# Side-chain edits in a minibinder against Group-specific protein

The starting design is an 88-residue minibinder that rests its second helix and fourth strand against Group-specific protein, whose sequence here may represent a single domain.

Target: MYSTLQYFFKAYCTLSVHEEEIAEAMKEFLEQEEQENIQNLQEELLHICEDEAWEEGCVLAAKYGNRIWSLEETKNHLEIFMQLLHTKKA

Starting design: SEKIINVNFEDSEKLEELIEAIEKYSDPDSEDGKAFARVLREAKRRGIKKGEVIVSKNELALIIGGKLIMEVDPDNAQEYIAPAAINN

Backbone model:
Amino acid sequence: MYSTLQYFFKAYCTLSVHEEEIAEAMKEFLEQEEQENIQNLQEELLHICEDEAWEEGCVLAAKYGNRIWSLEETKNHLEIFMQLLHTKKA
Amino acid sequence: SEKIINVNFEDSEKLEELIEAIEKYSDPDSEDGKAFARVLREAKRRGIKKGEVIVSKNELALIIGGKLIMEVDPDNAQEYIAPAAINN
């Protein structure tokens, strides 16, 4: 479940050192990945938001992204991802 | 039956041989191989000089500075990656 978000953390967030780099990692994802993956990630983030599954986002960030996020930090980051994905859709 | 591949990111030829093996195993539908290959290239771009790749039956793991950076579970990793990397 949430395989594209897992891929994003694995491929783009494992080497990141600072939290400000996370928005840049998502921008790199948008520049480098196929539209199908971008759409899949959008759907996964919407599903997390609809289910209020922010705890699952925390687990994914820790397990695959090498970062410990509070529930509030997780929600904030994933909402920024959704905003970035929306503006790229053009 | 784990095998350890020492990676010298400054040795571009050997690094690309390792990446090519990973990408060959990871056909276009496999995300785990793509993620691993991307992280190897990104480590080089960031100036990381060395690391370790641990290959087991069900797993590829990247260690840099003694820290587990990532772990993926590509099918048949030992069949495709080990000949290119372990014999070197």

The binder's helix runs from target Tyr7, past Ala11, to a loop bearing Leu15. Midway, binder Arg38 reaches across to target Glu28 and Gln32. Alongside, the strand places binder Ile69 and Met70 against target Lys10, Thr14 and Leu15.

All structures and effects described here are computed from models of the interface rather than measured. Each design is made from the incumbent, the best design so far, and compared with it. Edits always refer to binder residues.

## Design 1: V39D, E42W, R46Y

Binder Val39, Glu42 and Arg46 all touch target Leu15. Val39 also meets target Ala11, and Arg46 hydrogen-bonds to the Leu15 backbone. Predicted affinity is far lower, and no reliable binding arrangement emerges. Burying aspartate against nonpolar side chains is a plausible cost, although the new aromatic rings could also contribute.

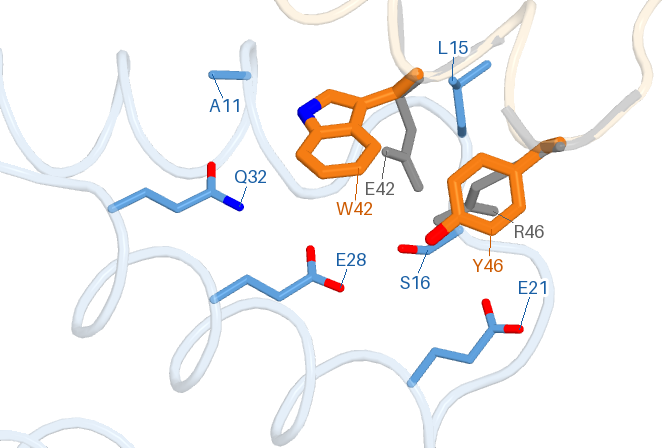
R46Y and E42W are overlaid on the incumbent's pose near target Ala11, Leu15 and Glu28, with old side chains gray, new ones orange and target residues blue. Only one of the repeated predictions is pictured each time, with dashes for its possible hydrogen bonds; a bond that most other predictions lack is treated as absent in the text.

## Design 2: R38M

Binder Arg38 lies against target Ala11 and Tyr12, forms a salt bridge with Glu28, and hydrogen-bonds to Gln32 and the Ala11 backbone. The predicted effect is strongly negative, leaving the binder's placement uncertain. Methionine keeps a long nonpolar chain but lacks the charged, hydrogen-bonding tip, which suggests that packing alone is insufficient here.

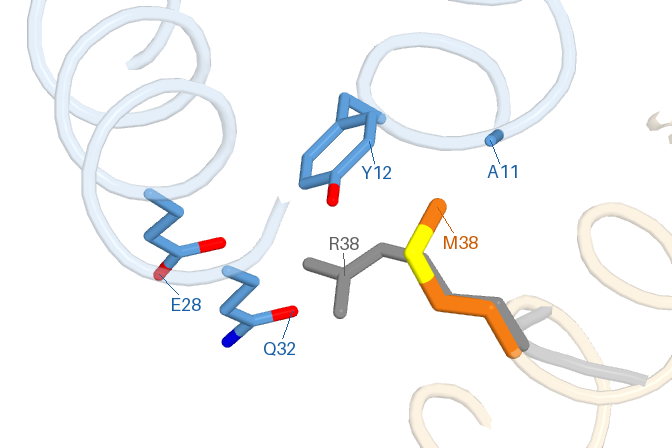
R38M is overlaid on the incumbent's pose among target Ala11, Tyr12, Glu28 and Gln32.

## Design 3: E31L, E42K

Binder Glu31 rests on target Tyr7, while Glu42 touches target Leu15 and sits near the like charge of Glu28. The pair gives lower predicted affinity and no dependable pose. Lysine might be expected to relieve the repulsion, so the old contacts do not explain the loss, and this design alone cannot separate the edits.

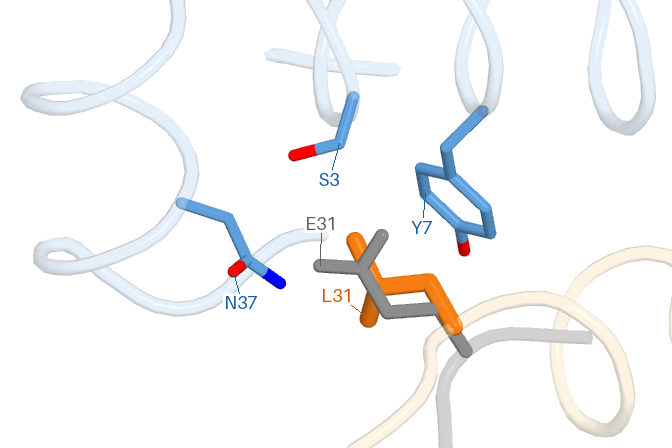
E31L appears beside target Ser3, Tyr7 and Asn37.

## Design 4: M70Y

On the binder's strand, Met70 lies against target Lys10 and Thr14. With tyrosine, predicted affinity is much lower, and the complex cannot be modelled with confidence. A broad, rigid ring may fit poorly in a space that accommodates flexible methionine.

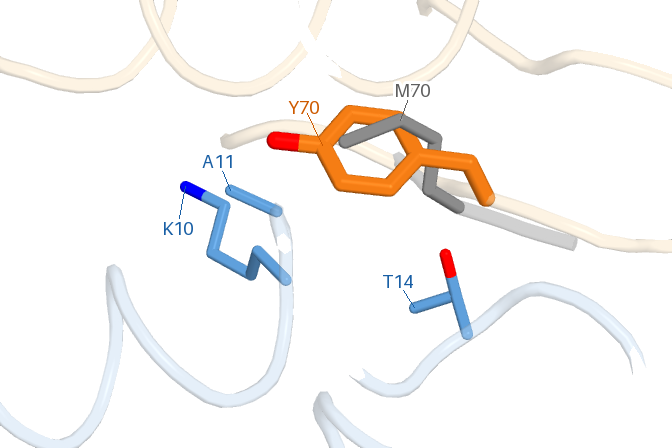
M70Y is shown with target Lys10, Ala11 and Thr14.

## Design 5: R38K, E42L, R46P

Binder Arg38 links target Ala11, Glu28 and Gln32, while binder Glu42 and Arg46 flank target Leu15. Together the edits have a large negative predicted effect, with no trustworthy pose. Lysine keeps the charge but has less reach and hydrogen-bonding capacity than arginine, and proline may distort the helix. Neither can be singled out from the accompanying leucine edit.

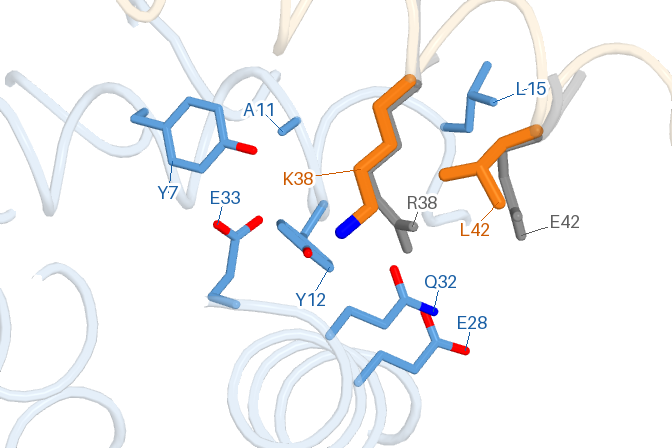
R38K and E42L are superimposed on the incumbent's pose near target Tyr12, Leu15 and Glu28.

## Design 6: R38H, I69Q

Binder Arg38 pairs with target Glu28. Binder Ile69 contacts target Thr14 and Leu15, and its backbone hydrogen-bonds to Asn66. Predicted affinity is far lower, and the binding geometry is unresolved. Histidine, short and mostly neutral, probably cannot replace arginine, while glutamine brings a polar group to a nonpolar contact. Either could account for the loss.

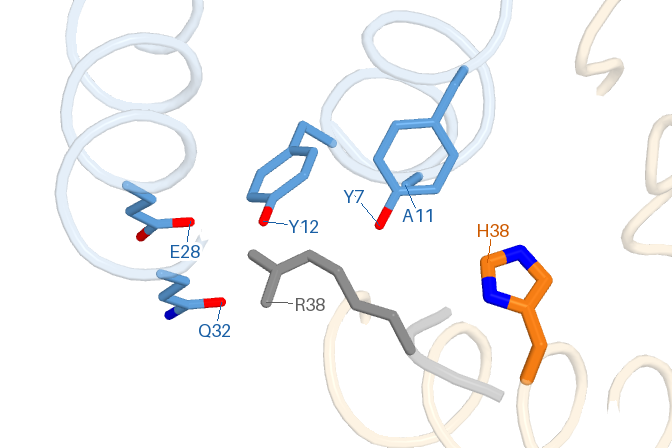
R38H is laid onto the incumbent's pose beside target Ala11, Tyr12, Glu28 and Gln32.

## Design 7: E31L

Binder Glu31, which leans on target Tyr7, now changes alone. The predicted effect is strongly positive, and this design becomes the incumbent. Leu31 keeps the Tyr7 contact, although binder Met70 loses touch with target Thr14. Leucine probably covers the aromatic ring without the cost of stripping water from a carboxylate. The comparison also points to E42K as the harmful edit in design 3.

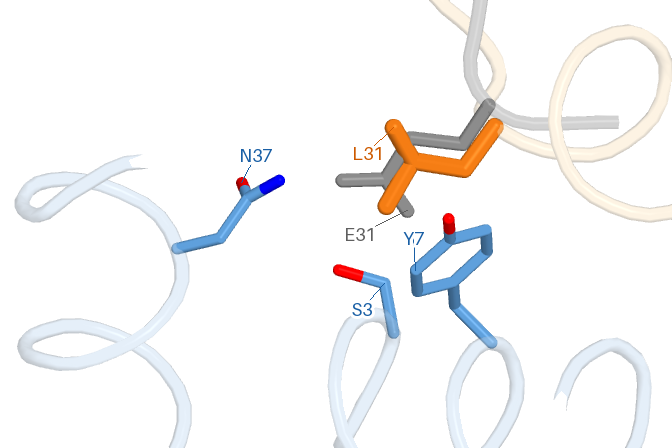
E31L is shown with target Ser3, Tyr7 and Asn37.

## Design 8: I19L, M70I, P83E

Binder Met70 now touches only target Lys10. Ile19 and Pro83, in the binder's first and third helices, make no lasting target contact. Predicted affinity is higher, and all three edits are carried forward. Ile70 still meets Lys10 and the other positions remain unengaged, so the contacts reveal neither the reason nor the edit responsible.

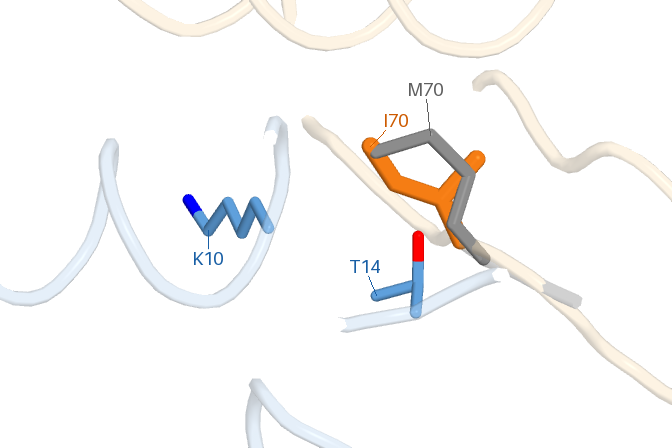
M70I appears next to target Lys10 and Thr14.

## Design 9: K34R, A35V, I69Y

In the incumbent, Lys34 lies along target Tyr7 and forms a salt bridge with Glu33. Binder Ala35 nestles against target Tyr7 and Ala11, and binder Ile69 against target Thr14 and Leu15. The predicted effect is sharply negative, without a credible pose. Every edit adds bulk, so crowding is a reasonable inference, though its location is unknown.

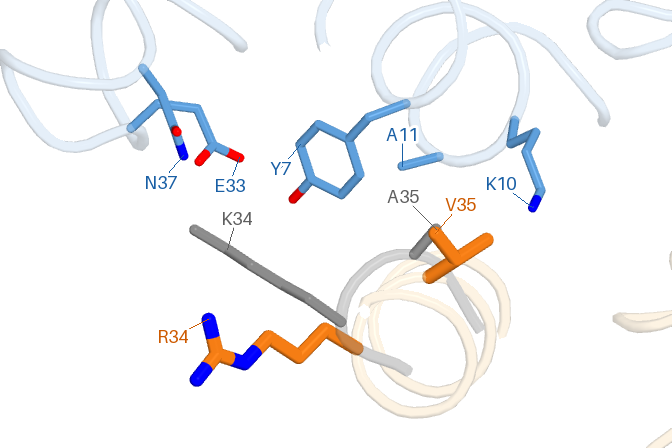
A35V and K34R are shown near target Tyr7, Ala11 and Glu33.

## Design 10: L68N, I69K

Binder Leu68 only grazes target Asn66, whereas Ile69 bonds to it through the backbone and covers target Thr14 and Leu15. Predicted affinity comes out lower. Neither new residue holds a steady target contact, although binder Ile70 gains one with Thr14. Polar side chains seem to loosen this stretch of strand, taking the backbone hydrogen bond along with the packing.

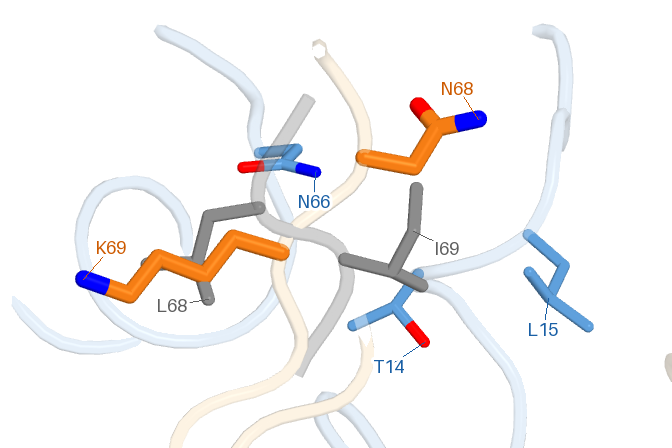
I69K and L68N appear with target Thr14, Leu15 and Asn66.

## Design 11: L31E, E42N

Binder Leu31 covers target Tyr7, and binder Glu42 sits by target Leu15 and Glu28. The predicted effect is negative. Asn42 hydrogen-bonds to the target's Ala11 backbone and meets Tyr12, but Glu31 scarcely reaches Tyr7. Neighboring contacts rearrange, with binder Lys34 giving up target Tyr7 and Glu33 as Arg38 picks them up. Given design 7, losing leucine probably outweighs anything asparagine adds.

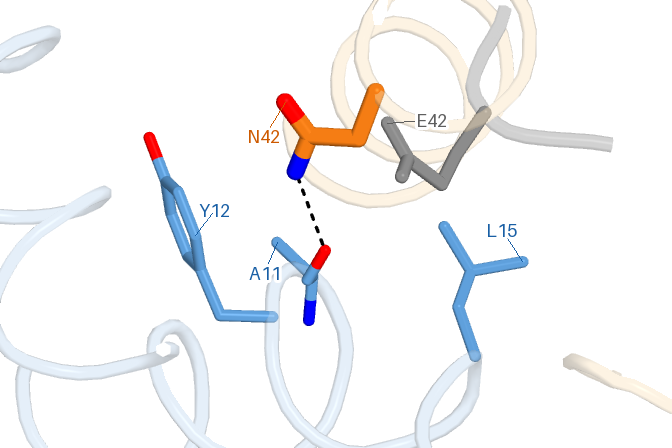
E42N is shown beside target Ala11, Tyr12 and Leu15.

## Design 12: L31I, R38E

Binder Leu31 contacts target Tyr7, and binder Arg38 supplies the salt bridge to target Glu28. Much lower predicted affinity follows, and the binder has no well-defined placement. Reversing the charge likely turns attraction into repulsion, in keeping with the other losses of Arg38. Any separate effect of isoleucine is hidden.

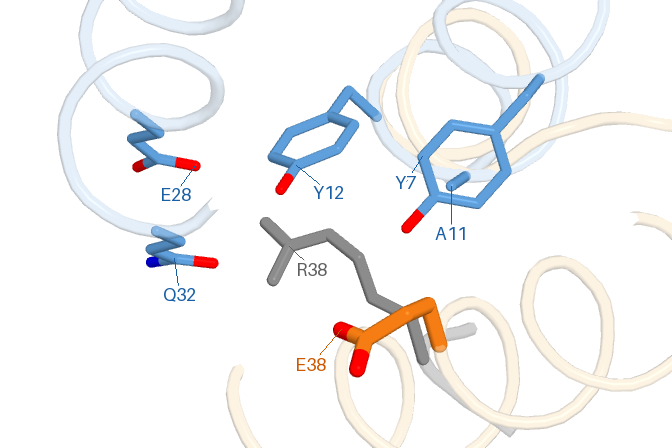
R38E is overlaid on the incumbent's pose near target Tyr12, Glu28 and Gln32.

## Design 13: L31V, A35S, I64H

Binder Leu31 and Ala35 share target Tyr7, with Ala35 also against Ala11. Ile64, on the binder's third strand, just brushes target Leu15. The predicted effect is strongly negative, and new contacts cannot be assigned reliably. Valine shortens one nonpolar side chain while serine and histidine add polarity, so packing may suffer at several sites, including within the binder.

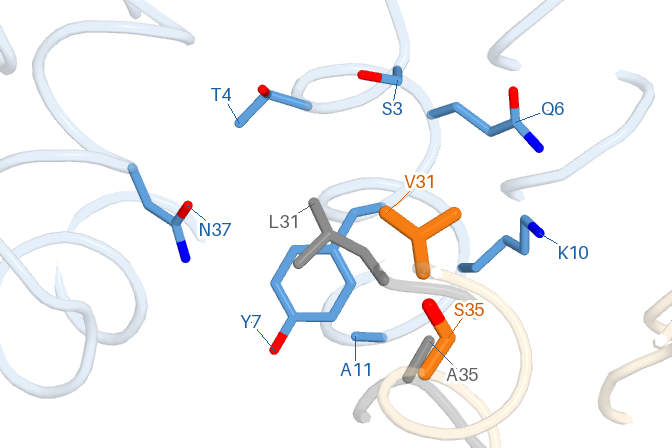
A35S and L31V appear near target Tyr7, Lys10 and Ala11.

## Design 14: I70L

Binder Ile70 rests against target Lys10. Predicted affinity is essentially unchanged, and the incumbent stays. Leu70 makes the same contact, while binder Arg46 gains a hydrogen bond to the backbone of target Ser16 without evident benefit. The hydrocarbon portion of Lys10 appears to accept either isomer.

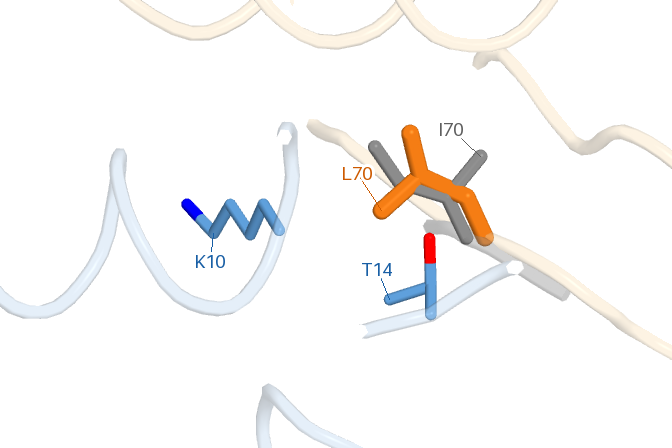
I70L is shown with target Lys10 and Thr14.

## Design 15: K34F, I69H

Binder Lys34 spans target Tyr7 and Glu33, while binder Ile69 sits on target Thr14 and Leu15. Here predicted affinity is far lower, with no convincing pose. Phenylalanine cannot keep the salt bridge, and histidine is flatter and more polar than isoleucine. Both changes may matter.

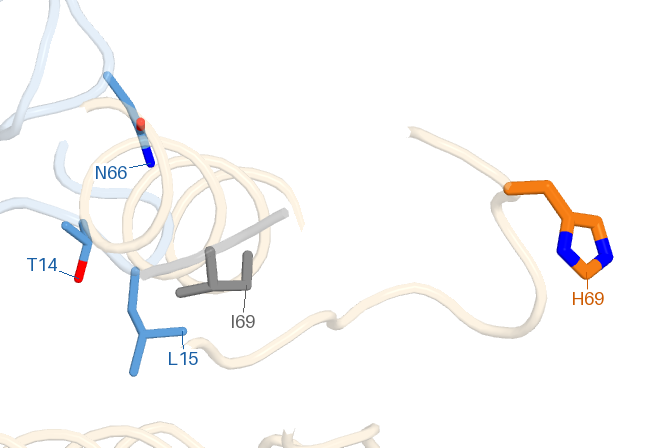
I69H is superimposed on the incumbent's pose beside target Thr14, Leu15 and Asn66.

## Design 16: I70L, P74Y

Binder Ile70 touches target Lys10, and Pro74 lies in a binder loop without persistent target contact. The predicted effect is positive, so both edits enter the incumbent. Leu70 retains the Lys10 contact, and Tyr74 makes no steady contact of its own. Because I70L alone is neutral, the gain probably comes from P74Y, at least alongside Leu70. The contacts do not explain it.

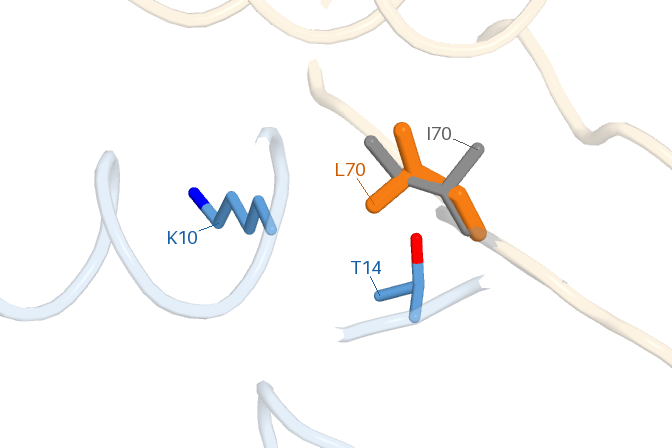
I70L appears beside target Lys10 and Thr14.

## Design 17: E42Q, A43L

Binder Glu42 lies against target Leu15 near Glu28, while binder Ala43 only skims Leu15. Predicted affinity is lower. Leu43 now presses on Leu15, but Gln42 hardly reaches it. Binder Val39 also loses target Ala11, and binder Ile69 loses target Thr14. The larger leucine may wedge the surfaces apart, though the glutamine's share is unknown.

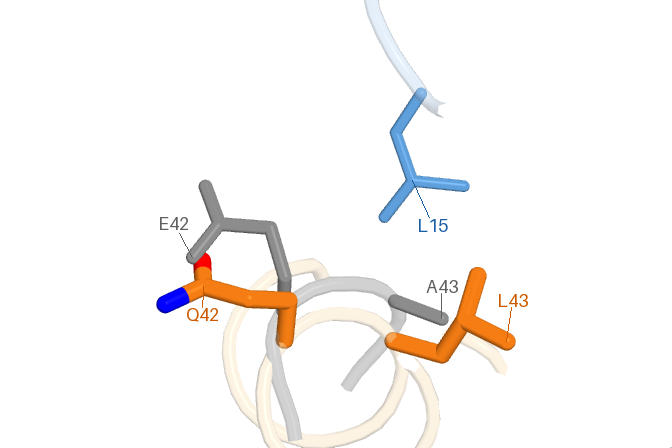
E42Q and A43L are shown with target Leu15.

## Design 18: L31Y, A35P

Binder Leu31 and Ala35 both meet target Tyr7, and Ala35 also touches target Ala11. The predicted effect is large and negative. Those contacts nevertheless persist, and Tyr31 adds a hydrogen bond to target Asn37 while Pro35 reaches target Lys10. The contacts therefore do not explain the loss. Proline, lacking a backbone amide hydrogen, may strain the helix, but it is not tested alone.

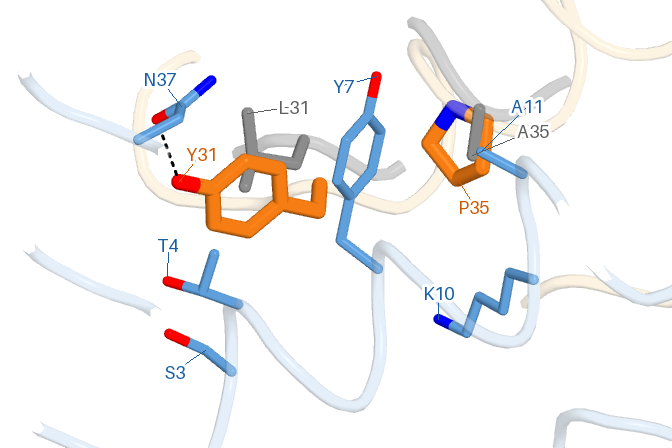
A35P and L31Y appear among target Tyr7, Lys10, Ala11 and Asn37.

## Design 19: K34G

Binder Lys34 lays its chain on target Tyr7 and pairs its charge with target Glu33. Glycine gives far lower predicted affinity and leaves the pose in doubt. Removing the side chain forfeits both interactions, and the added backbone flexibility probably weakens the helix too.

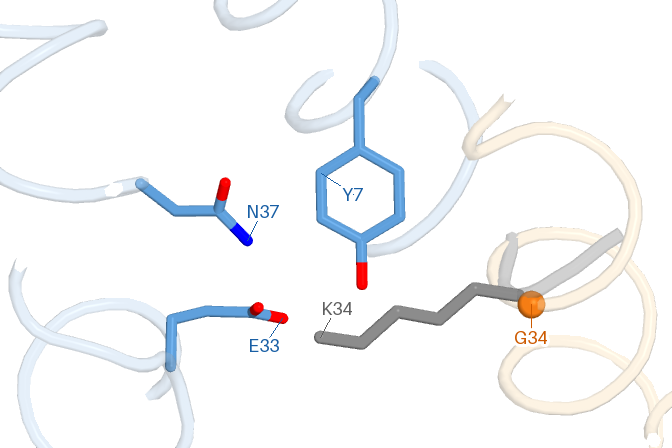
K34G is laid onto the incumbent's pose near target Tyr7, Glu33 and Asn37.

## The final design and what the target favors

Design 16 is the best overall, carrying I19L, E31L, M70L, P74Y and P83E. Its interface is modelled with confidence, and its predicted affinity is far higher than that of the start.

Final design: SEKIINVNFEDSEKLEELLEAIEKYSDPDSLDGKAFARVLREAKRRGIKKGEVIVSKNELALIIGGKLILEVDYDNAQEYIAEAAINN

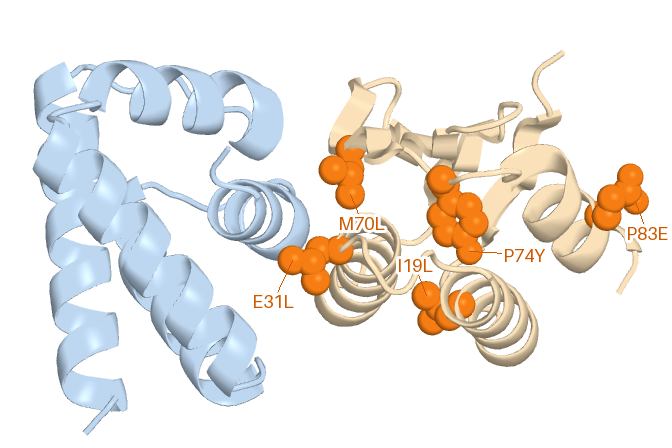
The whole final complex shows the target in pale blue, the binder in pale orange and side chains that differ from the start as orange spheres.

The predictions favor a binder helix that covers target Tyr7, Ala11 and Leu15 with nonpolar surface, using leucine at 31, a small alanine at 35 and valine at 39. Leu31 gives the clearest gain, whereas the evidence for the other two comes from combined edits. Long, positively charged side chains are favored at binder 34 and 38, where lysine and arginine combine packing with salt bridges to target Glu33 and Glu28. Binder Asp32 pairs with target Lys10, and binder Arg46 holds the Leu15 backbone, though neither is tested alone.

On the binder's strand, the predictions favor aliphatic side chains: isoleucine at 69, with its backbone bonded to target Asn66, and leucine or isoleucine at 70. Binder Tyr74 appears to help indirectly.

The predictions disfavor replacing binder Arg38, removing the Lys34 side chain or putting tyrosine at 70. Designs with proline in the contact helix, or polar residues at 39 or 69, also fare poorly. Even binder Glu42, despite the like charge nearby, is best retained on this evidence, since every design that replaces it has lower predicted affinity, albeit always with other edits present.